Side-chain substitutions in a minibinder against a Priestia DNA methyltransferase

The site on this adenine-specific DNA methyltransferase is a largely helical surface where aliphatic and aromatic side chains lie among charged and polar groups. A binder must cover the nonpolar patches without leaving buried polar atoms short of hydrogen bonds. All complexes described here are models, and every binding outcome is predicted from them rather than measured.

Target: MNKQLMTNLVNTLTKYKDGTGEHDRAIFETFLYGVFDEKNRNYTVIQHLPLLAEVLAEKKRVDLVDDITFANHNAAHELDVHLRELKY

Starting binder, 94 residues: MSEAEILKAELKRLVKEFKEKLEEYSKTLEKIKKEGDPEARAKAIELYSSLYSIAGRIGMIVVLMKAMGISEEEIKELISEFVEAYLKLKKALQ

This is the structural model for those sequences.
């Protein structure tokens, strides 16, 4: 997982969260739950939460942390910790 | 094979696997309703977990394909059956 791939992930999540309609919502939900599922070891973002926090802060999309809470409460908590470290 | 062809092939395989496991999940839910079978309940938990794992892999392949410059139109066509199946799963859980 590198910064460019994480940025692409956040941009994709943003696009489907901001989209209107059932299709965009379905993609957003499946992507969110699948990506943050601890059992999805091949594509899990949870091993790279400091990088995700950095990208969320840069894109000003820390609102996505609330959505992540519904998929994985522990991951969302760790993101909040890292985001506080970036903001003072 | 090119990296793009490898990803498209994997995506098609995952969509097919999702649809097949969703059908198995639906049948397992019917067994639970009719018989109260404890082994069917355990199988349903495994199938549910597997369905969301497959969905996450599909999502990550979509991210990779977008990074490679594959068009949104082509991606939509490749995942259209998956989206329909996912919506059925959501309705079955309500």
């Amino acid at each position: 997982m590198n910064k460019q791939l994480m940025t692409n992930l956040v941009n994709t999540l943003t696009k489907y969260k901001d989209g209107t309609g059932e299709h965009d919502r379905a993609i957003f939900e499946t992507f969110l739950y699948g990506v943050f599922d601890e059992k999805n070891r091949n594509y899990t973002v949870i091993q790279h939460l400091p990088l995700l926090a950095e990208v969320l802060a840069e894109k000003k999309r820390v609102d996505l942390v609330d959505d992540i809470t519904f998929a994985n409460h522990n991951a969302a908590h760790e993101l909040d910790v890292h985001l506080r470290e970036l903001k003072y | 094979m090119s990296e793009a062809e490898i990803l498209k092939a994997e995506l098609k395989r995952l969509v097919k696997e999702f649809k097949e496991k969703l059908e198995e999940y639906s049948k397992t839910l019917e067994k639970i309703k009719k018989e109260g079978d404890p082994e069917a309940r355990a199988k349903a938990i495994e199938l549910y977990s597997s369905l969301y794992s497959i969905a996450g892999r599909i999502g990550m392949i979509v991210v990779l394909m977008k990074a490679m410059g594959i068009s949104e139109e082509e991606i939509k066509e490749l995942i259209s059956e998956f989206v329909e199946a996912y919506l059925k799963l959501k309705k079955a859980l309500q």

Each round tests a binder substitution against the reference, the best design up to that point.

Round 1 tests A67K in helix 2, where the alanine grazes target N8. In the presence of A67K, predicted binding is diminished. The variant has no reliable pose, so its contacts are unknown; a long, charged side chain may fit poorly here.

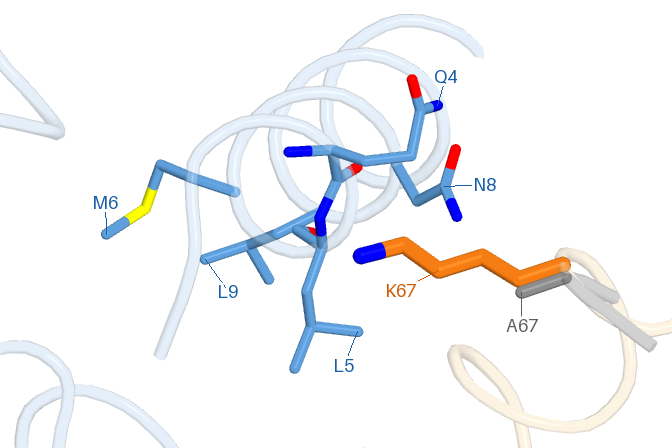
A67K laid onto the earlier pose near target L5, N8 and L9, with the old side chain gray, the new one orange and target residues blue. Each close-up shows one of several predicted models, with close polar atoms joined by dashes; a bond that most other predictions lack is treated as absent in the text.

Round 2 tests Y48H, replacing a helix 2 tyrosine that has no consistent contact with the target. Predicted binding goes up sharply, and the variant becomes the reference. The histidine makes no consistent contact either, so the contacts leave the gain unexplained.

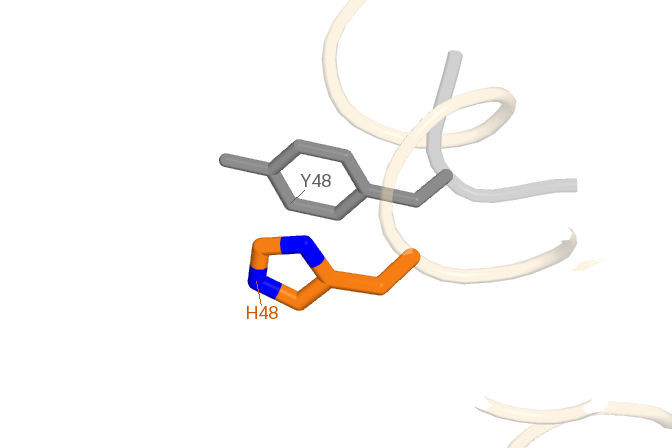
Y48H, with no target residue close enough to be drawn.

Round 3 tests M60Q in helix 2, where methionine lies against target F31, G34 and Y43. Here the substitution greatly raises predicted binding and is carried forward. Glutamine still touches F31 and G34, trades Y43 for T44, and hydrogen-bonds to the backbone of target F31 and V45. Its amide probably satisfies backbone groups that methionine could only cover.

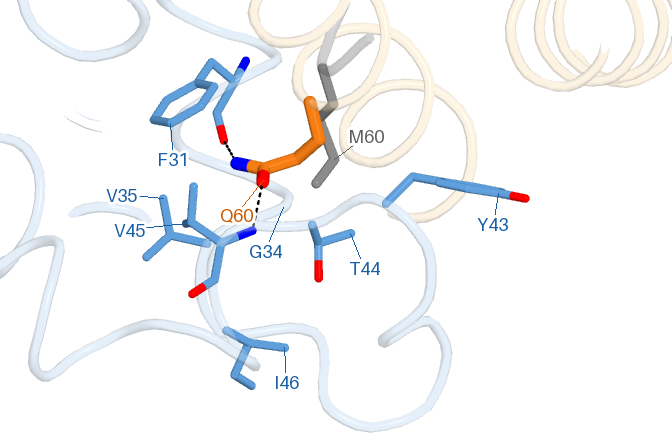
M60Q with target F31, G34, Y43, T44 and V45.

Round 4 tests I45R, at a helix 2 isoleucine resting on target L83. I45R probably makes no real difference to binding, and the reference stands. Arginine touches target L79 and L83 and forms a salt bridge with D80, while binder L29 loses target H82. An exposed ion pair may barely repay the cost of displacing water.

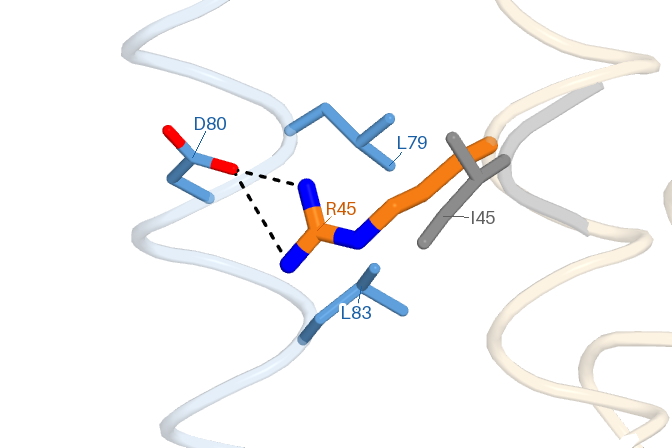
I45R with target L79, D80 and L83.

Round 5 tests A67S. In the current reference, the alanine sits against target N8 and L9, with a backbone hydrogen bond to N8. The variant is expected to fall far short of the reference in binding. No dependable pose emerges. Serine is barely larger than alanine, so its polarity or weaker helix preference is a likelier cause than bulk.

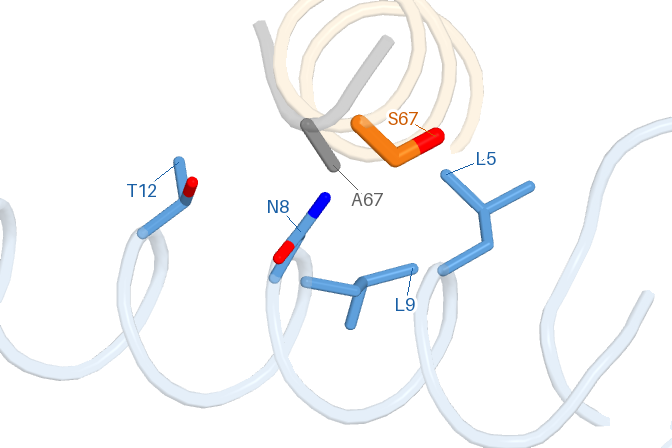
A67S laid onto the earlier pose near target L5, N8, L9 and T12.

Round 6 tests K66E, reversing the charge of a helix 2 residue that touches target T12. The substitution is computed to be about affinity-neutral and is not kept. Glutamate retains T12, pairs with target K15 and hydrogen-bonds to Y16. Binder V63 meanwhile loses Y16 and binder L64 loses target Y43, which may offset the gains.

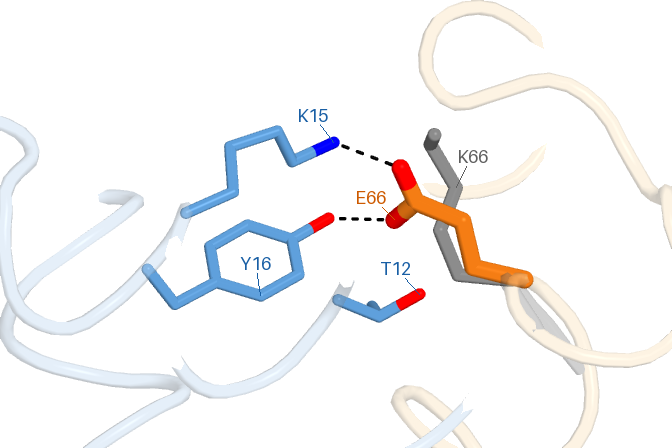
K66E with target T12, K15 and Y16.

Round 7 tests L93I near the end of helix 3, where leucine contacts target H82. With L93I, modeled binding appears unaffected, and leucine stays. Isoleucine makes the same contact, suggesting that branching matters little at this terminal position.

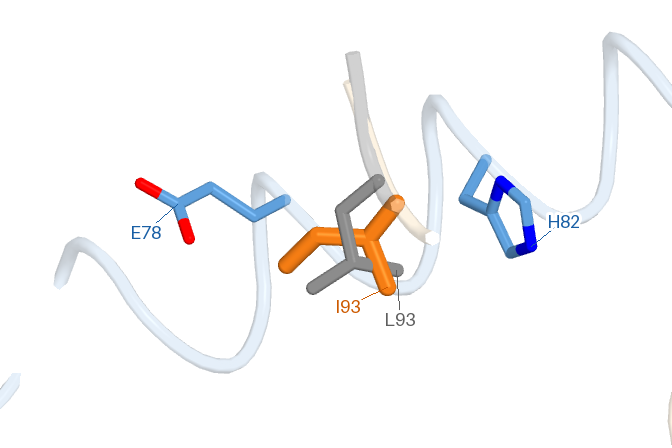
L93I with target E78 and H82.

Round 8 tests A67F, again replacing the alanine that meets target N8 and L9. Predicted binding goes down. Phenylalanine touches both and reaches target T12, but the backbone hydrogen bond to N8 disappears, as does that between binder R57 and target N40. Taken with the lysine and serine results, this suggests that the position suits a small, nonpolar residue.

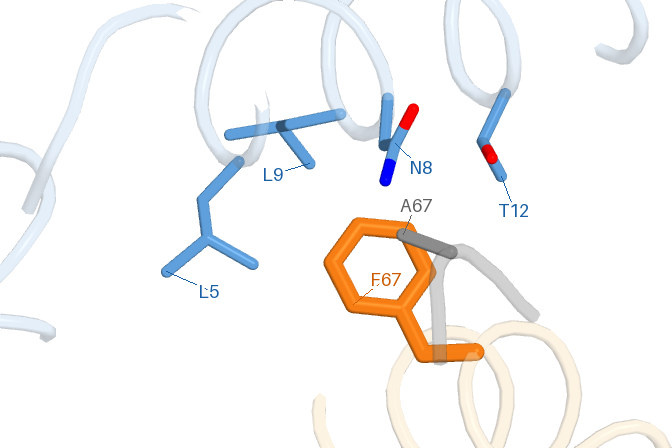
A67F with target L5, N8, L9 and T12.

Round 9 tests G56T, at a helix 2 glycine that lightly brushes target T30, Y33 and G34. Here the substitution sharply lowers predicted binding. The model settles on no trustworthy pose. Glycine plausibly lets the two helices approach more closely than a branched side chain allows.

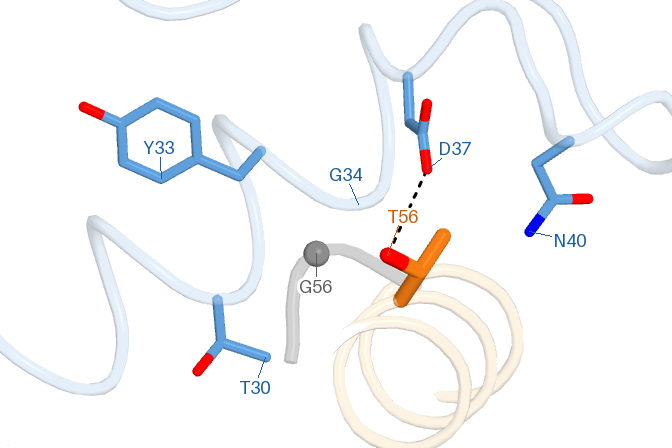
G56T with target T30, Y33, G34, D37 and N40.

Round 10 tests H48I; in the current reference, the histidine rests against target L79. H48I probably impairs binding severely. Isoleucine finds no lasting contact, and the binder adopts a different pose. Since tyrosine also fares much worse, a compact polar ring may suit this position, although the contacts do not establish why.

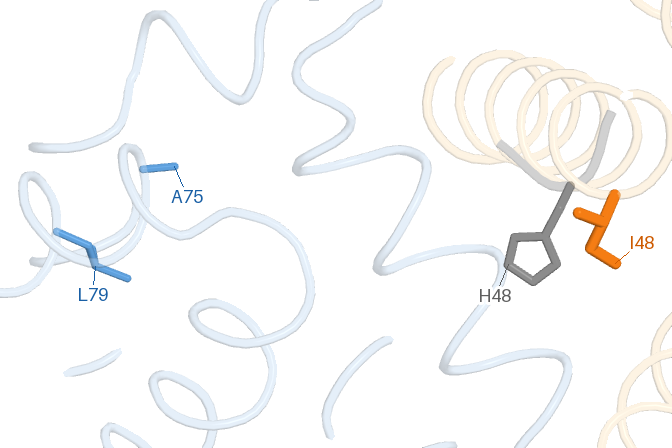
H48I with target A75 and L79.

Round 11 tests Y25F in helix 1, where tyrosine makes only glancing contact with target L79 and H82. The variant is expected to surpass the reference in binding, and it takes over that role. Phenylalanine settles against L79, and binder L93 gains target E78, although binder L29 loses its firm contact with H82. Removing the hydroxyl likely makes the ring a better neighbor for leucine.

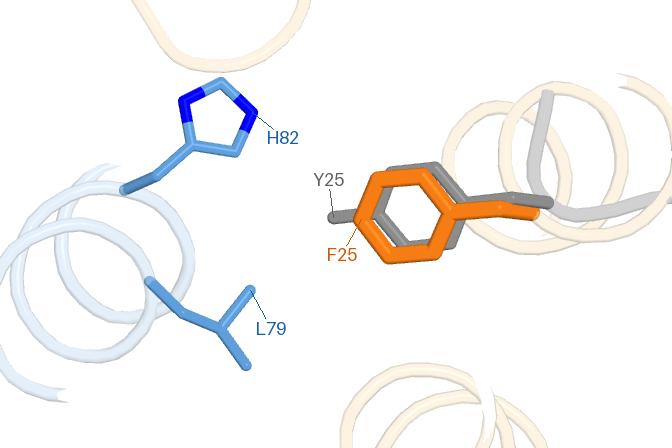
Y25F with target L79 and H82.

Round 12 tests L29G, at a helix 1 leucine that just skims target H82, L83 and L86. The prediction is a large loss of affinity. Glycine holds no contact and the pose shifts, separating binder K33 from target L86 and binder L7 from target Y43. The leucine may chiefly support the binder's fold, which a helix-weakening glycine would loosen.

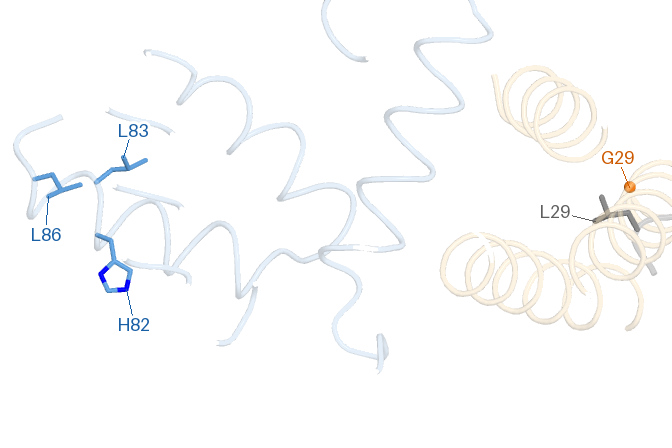
L29G with target H82, L83 and L86.

Round 13 tests I79L in helix 3, where isoleucine contacts target H23 and I27. With I79L, modeled binding appears much diminished. Leucine keeps I27 but loses H23, and the hydrogen bonds from binder S53 and R57 to target N40 vanish. The two side chains are isomers, so shape is the likely cause.

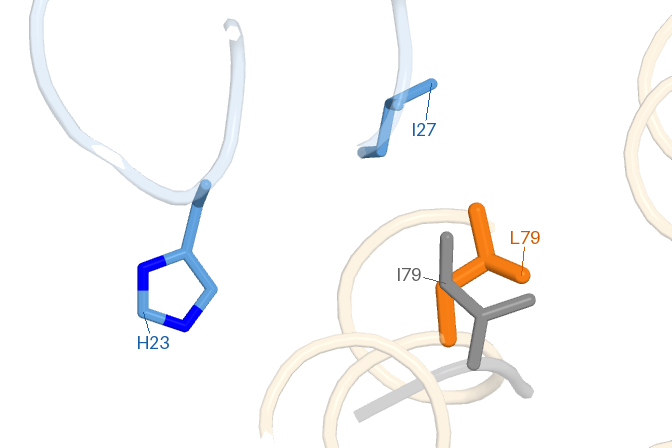
I79L with target H23 and I27.

Round 14 tests K76L, at a helix 3 lysine lying along target H23. Predicted binding drops steeply. Leucine contacts target I27 instead, the pose shifts, and binder I45 and H48 lose target L79 and A75, respectively. A new hydrophobic contact may be drawing the binder out of register.

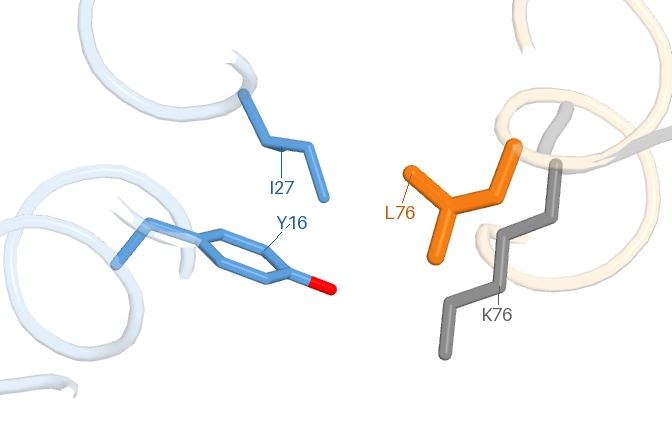
K76L near target Y16 and I27, with the old binder laid onto the new pose.

Round 15 tests V63Y in helix 2, where valine nestles among target L9, T12, Y16 and F31. Here the substitution greatly lowers predicted binding. Tyrosine retains only L9 and F31, and binder A55 comes away from target T30. The ring is probably too large for a pocket that valine already fills.

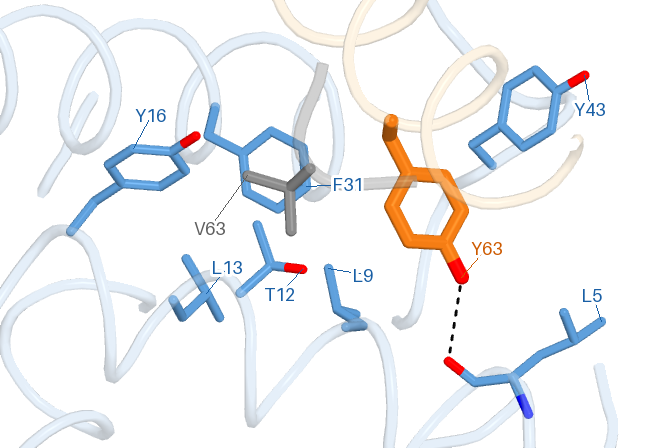
V63Y with target L9, T12, Y16 and F31.

Round 16 tests V62S, at a helix 2 valine touching target I27. V62S probably leaves binding about the same, and valine is retained. Serine also touches I27, while binder K66 loses target Y16 and binder A67 gains a backbone hydrogen bond to target N8. This contact seems to depend little on hydrophobicity.

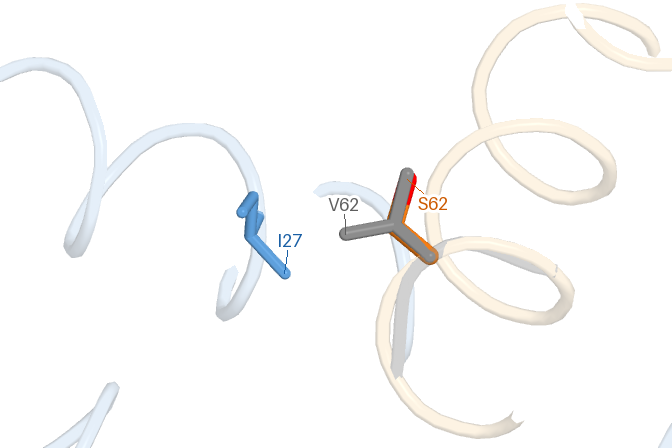
V62S with target I27.

The best design overall is that of round 11, combining Y48H, M60Q and Y25F. It has a confidently modeled interface and is predicted to bind far better than the starting binder.

Final binder: MSEAEILKAELKRLVKEFKEKLEEFSKTLEKIKKEGDPEARAKAIELHSSLYSIAGRIGQIVVLMKAMGISEEEIKELISEFVEAYLKLKKALQ

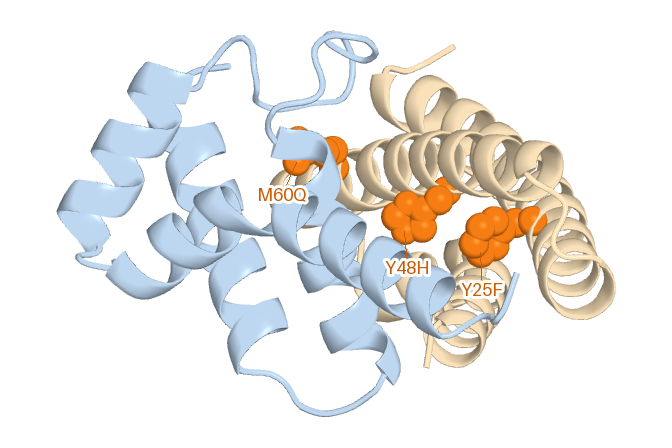
The final complex, with the target pale blue, the binder pale orange and side chains that differ from the start as orange spheres.

For this target, the predictions favor a close-fitting helix 2 with a polar anchor: glutamine at binder position 60, bonded to the backbone of target F31 and V45. Around it they favor glycine at 56 opposite target T30 and G34, compact valine at 63 in the pocket by target L9 and F31, and alanine at 67 against target N8 and L9. Near target L79, they prefer histidine at binder position 48 and phenylalanine at 25, with leucine retained at 29. On helix 3, they prefer lysine at 76 and isoleucine at 79, both against target H23.

Binder positions 45, 62, 66 and 93 tolerate the substitutions tried, and the new salt bridges from 45 and 66 bring no predicted benefit. The models argue against added bulk at 56, 63 and 67, serine at 67, glycine at 29, isoleucine at 48, and leucine at 76 or 79.